Researcher: Which surface of the target, a Gp84-like domain-containing protein from Caudoviricetes, does this minibinder cover?
Target: MTMYEATLVHVVKSVEVNSVNQYGDSVEELLERIETSASARGIEITKFKNIQGNAGDILKNGEIVGYWNIAEVSVVEGELVS
Starting binder: SEEEKKKLEKYIKELEKAYEKIVEENPDLKDISKKIFDSAVNNDNASYDPYFEFMDLPADVSPETKEKRRELKKQIYILKRKLR

Predicted structure:
């Protein structure tokens, strides 16, 4: 089972004040959700091309207000109910 | 089998109750945390935008509580995906 986790962090004056985790079956699925939500609210995201676009900054009115990344999640079967 | 699916569904409901108990410890967060949780485990992004709402949440009380909530969301998502 391949699974991905998106992590989005809100930063104010260099302090991480909040974050959220979301899950999906692919990077493309999660990225589409992030981009759609950002576009609907006038928020821009960037993508760091040297890491295949799986991370970037979050901008509001041209100012960095956070960052995001998407990573593959390790599923440890021993943690499930036996 | 149908029996294995029933056992899994029952366990998922127990984990959801554990998540709700943690959220009830922070009643100011309850409605927003539920929307974020439902989006994370049901993949229902058409009716919810966790980006704006998570930025409106107050900071978590402790990193330990935040990690417990994250791990429960992750585990519930994994289990629900197995049912699909």
């Amino acid at each position: 089972m391949t699974m991905y986790e998106a992590t989005l962090v809100h930063v104010v004056k260099s302090v991480e004040v909040n974050s959220v985790n979301q899950y999906g079956d692919s990077v493309e699925e999660l990225l589409e959700r992030i981009e759609t939500s950002a576009s609907a609210r006038g928020i821009e995201i960037t993508k760091f091309k040297n890491i295949q676009g799986n991370a970037g900054d979050i901008l509001k009115n041209g100012e960095i207000v956070g960052y995001w990344n998407i990573a593959e999640v390790s599923v440890v079967e021993g943690e499930l109910v036996s | 089998s149908e029996e294995e699916k029933k056992k899994l569904e029952k366990y998922i409901k127990e984990l959801e109750k554990a998540y709700e108990k943690i959220v009830e410890e922070n009643p100011d967060l309850k409605d927003i945390s539920k929307k974020i949780f439902d989006s994370a485990v049901n993949n229902d992004n058409a009716s919810y935008d966790p980006y704006f709402e998570f930025m409106d949440l107050p900071a978590d009380v402790s990193p330990e509580t935040k990690e417990k909530r994250r791990e429960l969301k992750k585990q519930i998502y994994i289990l629900k995906r197995k049912l699909r």

Modeller: Binder helix 3 lies across the target's strands and a helix, around Leu8, Val20 and Ser37. Binder helix 4 covers target Met3, Tyr23 and Asp25. All structures and outcomes here are computed, not measured. Each variant is compared with the reference, the best design so far.

Researcher: Take Asp49His with Phe54Leu in helix 3. Asp49 contacts target Ser37 and Arg41; Phe54 covers target Leu8 to His10 and Asn18 to Val20.

Modeller: Predicted binding is about unchanged. His49 loses the salt bridge to target Arg41 but reaches Gln22 and Arg33, while Leu54 keeps only Val20. Gains may offset losses.

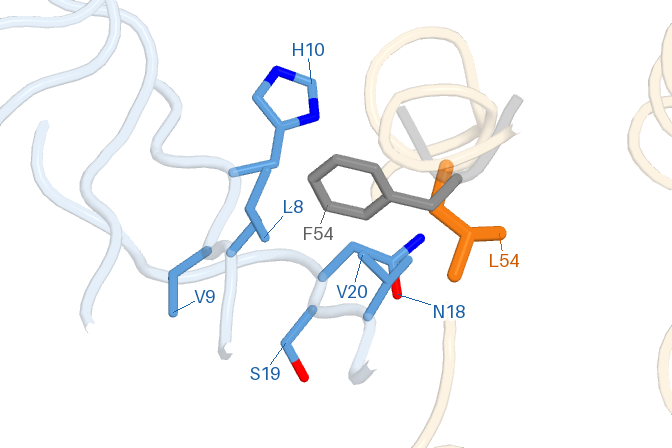
Phe54Leu near target Leu8, His10 and Val20, with the old side chain gray, the new one orange and target residues blue. Here and below, any dashes link polar atoms that lie close in one sampled model; the text follows the consensus of the predictions, so the two can differ.

Researcher: What about Glu71Ile with Tyr77Asp in helix 4? Glu71 has no steady partner; Tyr77 rests against target Met3, Tyr23 and Gly24 and hydrogen-bonds to Asp25.

Modeller: The modelled interaction gets weaker, with no reliable placement of the binder. Trading a ring for a negative charge beside target Asp25 could be responsible, though neither swap is isolated.

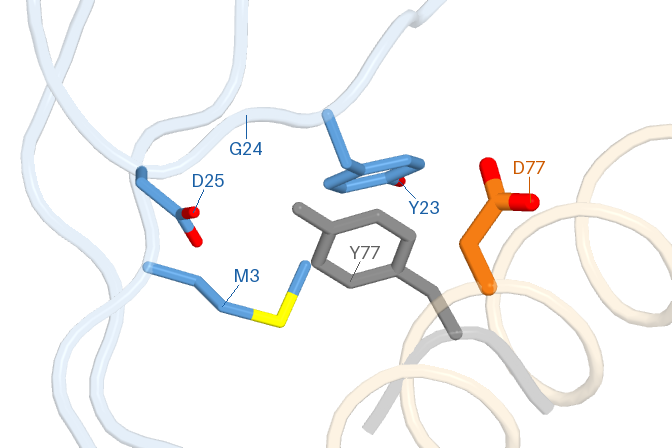
Tyr77Asp beside target Met3, Tyr23 and Asp25.

Researcher: And Lys74Glu with Tyr77His? Lys74, also in helix 4, lies against target Met3, Tyr23 and Val73.

Modeller: This pair is expected to hurt, and the binder's position becomes uncertain. Both side chains shorten, perhaps uncovering target Met3 and Tyr23.

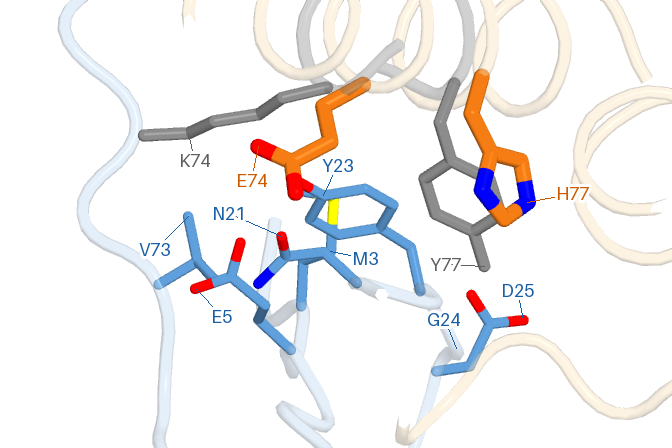
Lys74Glu and Tyr77His, overlaid on the reference, near target Met3, Tyr23 and Asp25.

Researcher: Suppose Phe52Lys accompanies Lys74Ala. Phe52, in helix 3, touches target Arg41 and Ile43.

Modeller: That is inferior by the score, with no dependable pose. Lysine may be repelled by target Arg41, and alanine lacks Lys74's reach; either could matter.

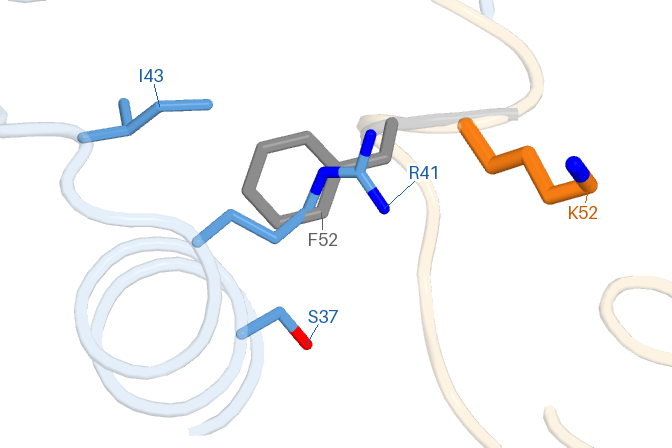
Phe52Lys near target Ser37, Arg41 and Ile43.

Researcher: How does Phe52Met fare alone at that spot?

Modeller: Predicted binding stays about level. Met52 retains target Arg41 and Ile43 and adds Leu8, Ser37, Ala38 and Ile58, though hydrogen bonds shift elsewhere. A flexible hydrophobic chain seems an adequate substitute for the ring.

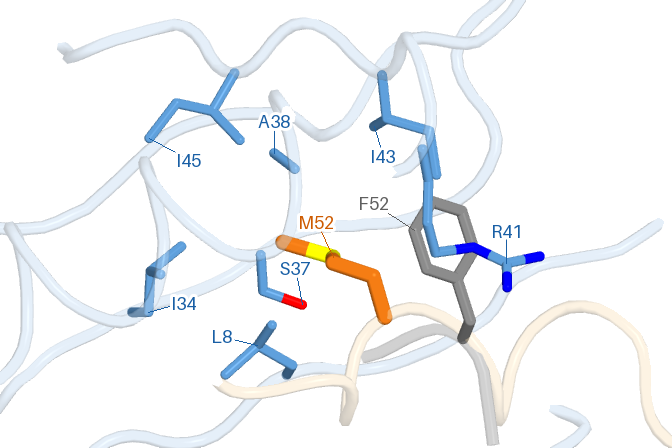
Phe52Met among target Leu8, Arg41 and Ile43.

Researcher: Lys66 in helix 4 hydrogen-bonds to target Ser19. What does Lys66His do?

Modeller: The modelled interaction barely moves. Histidine preserves that bond, so the lysine's charge appears dispensable.

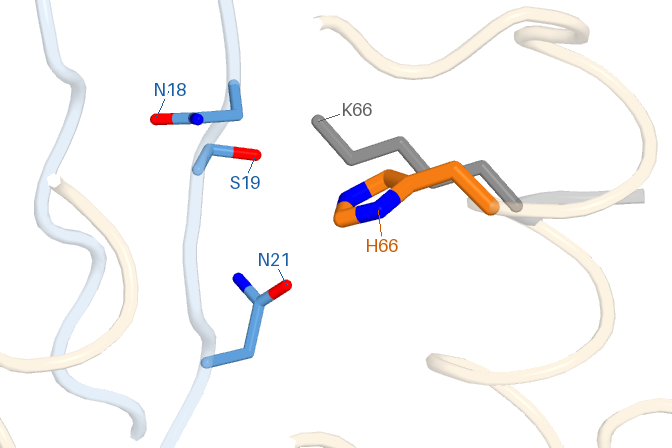
Lys66His beside target Asn18, Ser19 and Asn21.

Researcher: Consider Ala59Glu with Arg81Tyr. Loop residue Ala59 grazes target Val17. Arg81, in helix 4, contacts target Met1 and the Thr2 backbone and forms a salt bridge with Asp25.

Modeller: Together they are predicted to weaken binding, leaving the pose unresolved. Tyrosine cannot make the salt bridge, a plausible cost, but Glu59 may contribute.

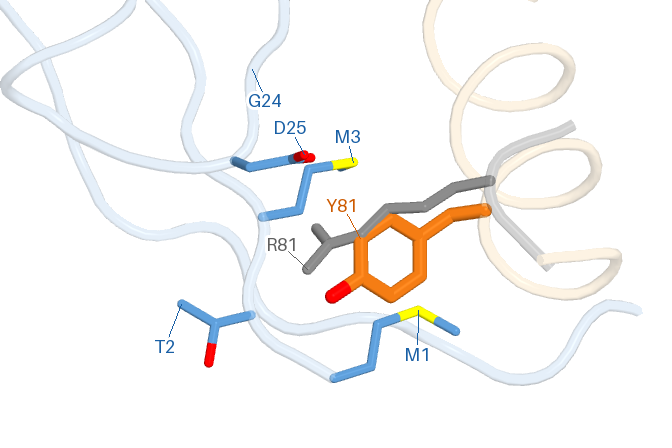
Arg81Tyr near target Met1, Thr2 and Asp25.

Researcher: What of Arg70Tyr with Glu71Tyr? Arg70, in helix 4, pairs with target Glu5 and touches Asn21; Glu71 has no lasting contact.

Modeller: The modelled interaction gets weaker and no clear pose emerges. Losing the charge pair, or adding adjacent bulky rings, might explain it.

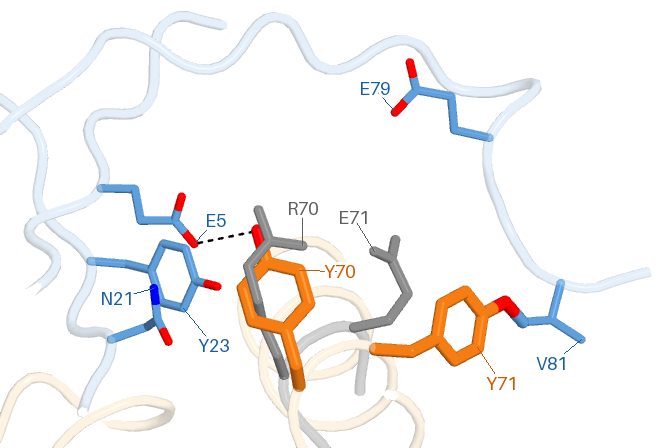
Arg70Tyr and Glu71Tyr near target Glu5, Asn21 and Tyr23.

Researcher: And Ile36Pro with Gln75Met? Ile36 in helix 2 brushes target Val20 and Gln22; Gln75 in helix 4 brushes target Leu80.

Modeller: They roughly tie with the reference by the score. Pro36 makes no steady contact and Met75 settles against target Leu80. Both positions seem peripheral.

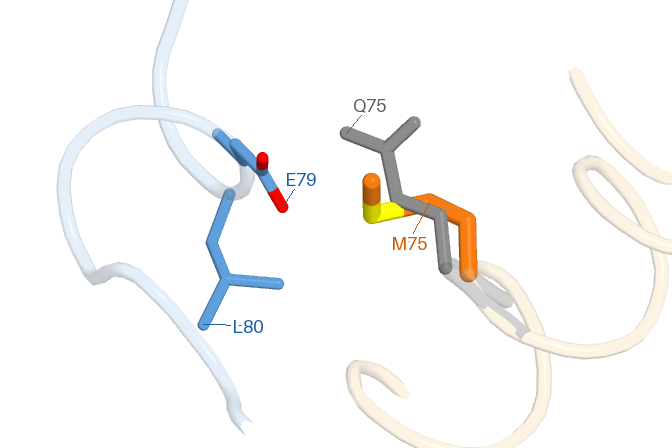
Gln75Met beside target Glu79 and Leu80.

Researcher: What happens with Tyr48Phe? Tyr48, in the loop before helix 3, has no steady target contact.

Modeller: It is predicted to strengthen binding, and this variant becomes the reference. Phe48 nestles among target Ala6, Leu8, Val20, Gln22, Leu30, Arg33 and Ile34, its backbone hydrogen-bonding to Ser37. Removing the hydroxyl probably lets the ring enter a largely hydrophobic pocket without burying a polar group.

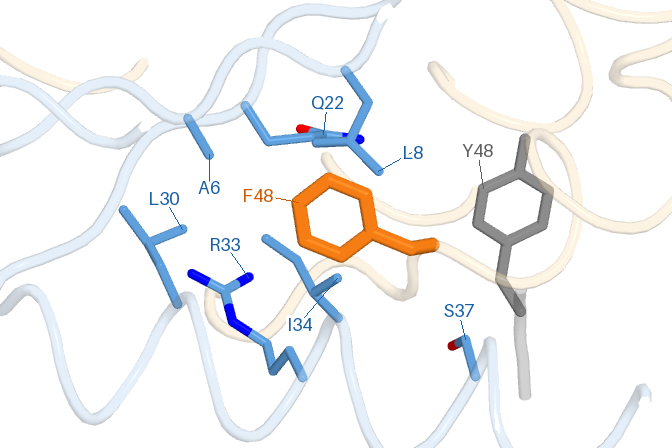
Tyr48Phe, with the old binder overlaid on the new pose, near target Leu8, Leu30 and Ile34.

Researcher: Tyr51 in helix 3 now touches target Leu8, Ser19 and Val20 and hydrogen-bonds to the His10 backbone. What about Tyr51Val?

Modeller: That swap is expected to hurt. Val51 keeps only target Leu8 and Val20, probably being too small to span these strands or supply the hydrogen bond.

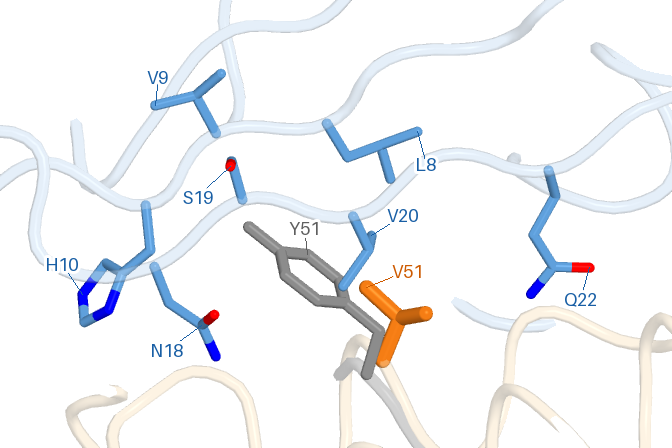
Tyr51Val near target Leu8, His10 and Val20.

Researcher: Take Phe48Tyr with Arg81Pro. Phe48 occupies the pocket, while Arg81 contacts target Met1 and Asp25.

Modeller: The modelled interaction gets much weaker, with no trustworthy pose. The hydroxyl returns, and proline removes a salt bridge and may disrupt helix 4; their shares cannot be separated.

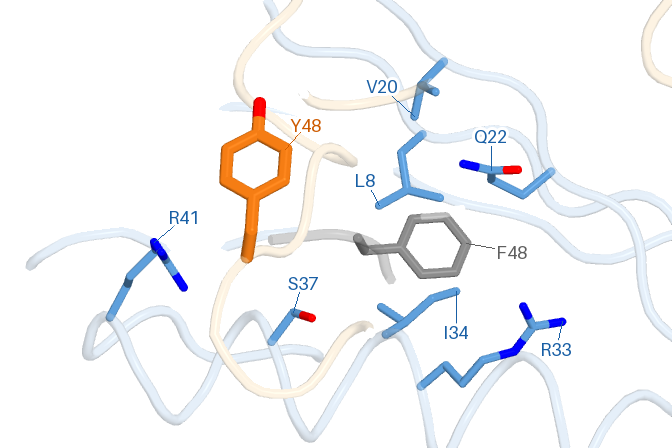
Phe48Tyr, overlaid on the reference, near target Leu8, Val20 and Ile34.

Researcher: And Phe48Lys with Arg70Met, changing the pocket residue and the partner of target Glu5?

Modeller: This is far inferior by the score, and the binder cannot be placed confidently. Burying a charge is likely costly, and methionine cannot form a salt bridge.

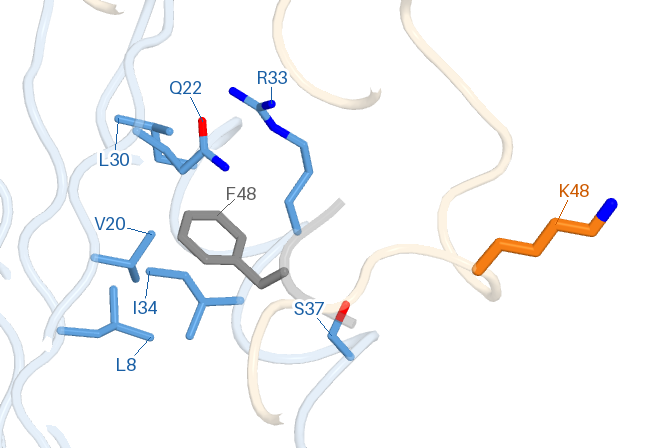
Phe48Lys, overlaid on the reference, near target Leu8, Leu30 and Ile34.

Researcher: What about Phe48Met with Met55Lys? Met55, in the loop after helix 3, leans against target His10.

Modeller: They are predicted to weaken binding greatly, and the pose is uncertain. Methionine may fill the pocket less well than a flat ring, but the new charge at 55 clouds that inference.

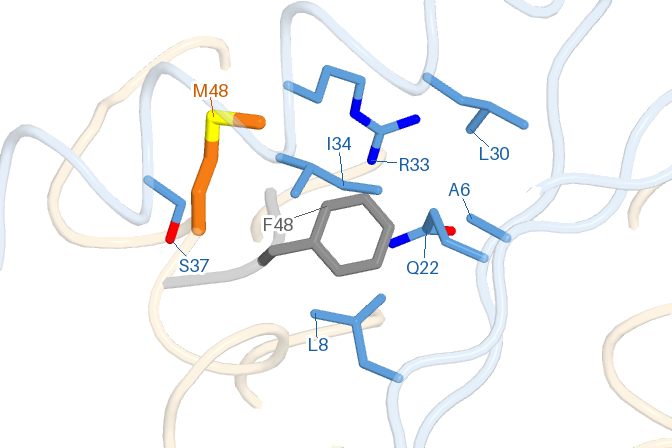
Phe48Met among target Ala6, Leu8 and Ile34.

Researcher: The binder's terminal Arg84 forms a salt bridge with target Asp25. How does Arg84Asn fare?

Modeller: The modelled interaction gets weaker. Asn84 has no steady partner, and binder Tyr77 loses a hydrogen bond to the Asp25 backbone. This acidic spot seems to favor a long, positive side chain.

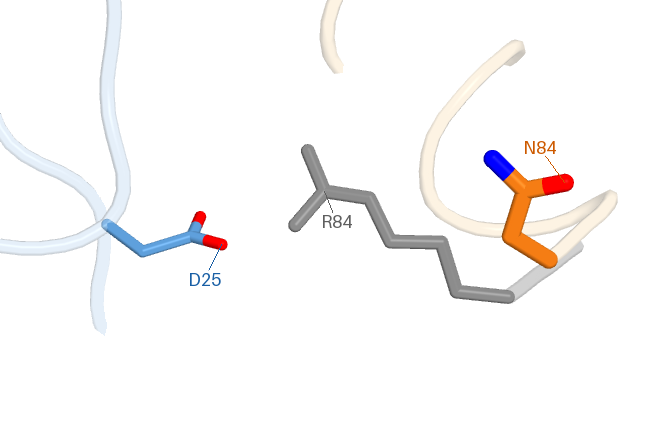
Arg84Asn beside target Asp25.

Researcher: Consider Glu71Lys with Lys73Ile in helix 4. Glu71 has no steady contact; Lys73 touches target Tyr23 and hydrogen-bonds to the Asn21 backbone.

Modeller: The pair is expected to help greatly, and this variant becomes the reference. Ile73 keeps target Tyr23 but drops the hydrogen bond, and Lys71 has no steady partner. Isoleucine may suit the ring better, and lysine the acidic target, but neither is isolated and the contacts don't explain so large a gain.

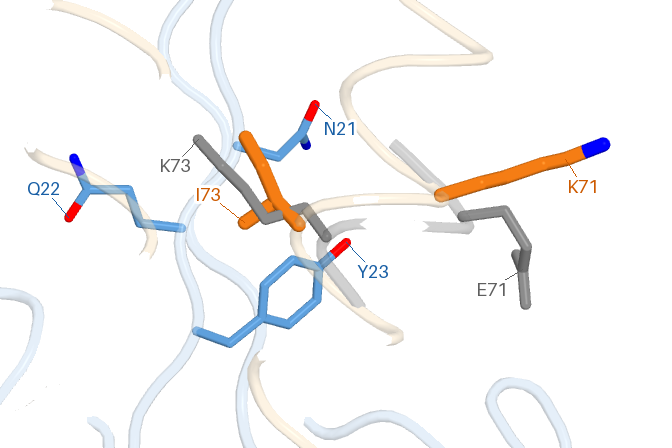
Lys73Ile and Glu71Lys near target Asn21, Gln22 and Tyr23.

Researcher: What does Tyr51Trp do, where tyrosine touches target Leu8, Ser19 and Val20 and bonds to the His10 backbone?

Modeller: Predicted binding is essentially the same. Trp51 loses that bond but spreads onto target Val9, His10, Asn18 and Ile58. Broader coverage may compensate, which valine could not offer.

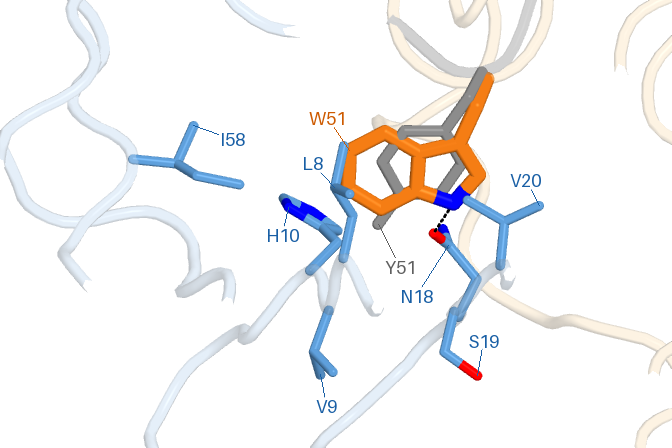
Tyr51Trp among target Leu8, His10, Val20 and Ile58.

Researcher: And Lys66Asp? Lys66 now only skims target Val17, Asn18 and Ser19.

Modeller: It is inferior by the score. Asp66 touches target Asn18 and hydrogen-bonds to Ser19, yet binder Tyr51 loses its bond to the His10 backbone. Since histidine was tolerated earlier, the negative charge may be the trouble.

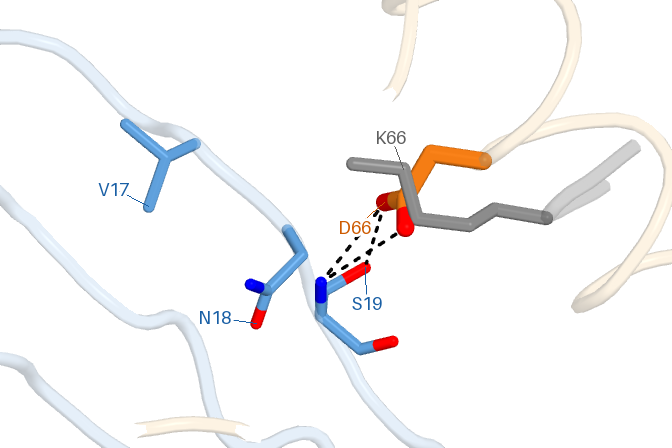
Lys66Asp beside target Val17, Asn18 and Ser19.

Researcher: Which design is best overall?

Modeller: The one carrying Tyr48Phe, Glu71Lys and Lys73Ile. It is far superior to the start by the score, with a confidently predicted interface.
Final binder: SEEEKKKLEKYIKELEKAYEKIVEENPDLKDISKKIFDSAVNNDNASFDPYFEFMDLPADVSPETKEKRRKLIKQIYILKRKLR

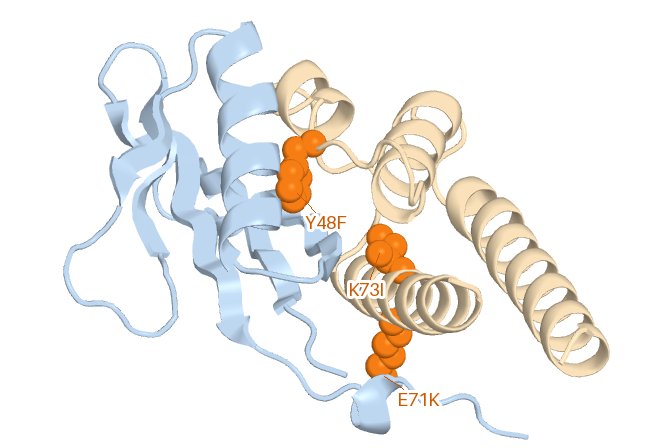
The final complex, with the target pale blue, the binder pale orange and side chains that differ from the start as orange spheres.

Researcher: What does this target want from a binder?

Modeller: The predictions favor phenylalanine at binder position 48, in the pocket by target Leu8, Val20 and Ile34, with a large aromatic at 51 and a hydrophobic side chain at 52. Along helix 4, they favor Lys71 and Ile73 together, and Arg84 facing target Asp25. They also support keeping Lys74 and Tyr77 over target Met3 and Tyr23, Arg70 by Glu5 and Arg81 by Asp25, though that evidence comes from paired swaps. They argue against a hydroxyl or, less certainly, a charge at 48, a small residue at 51, aspartate at 66, and giving up the arginine salt bridges of the binder's final helix and tail.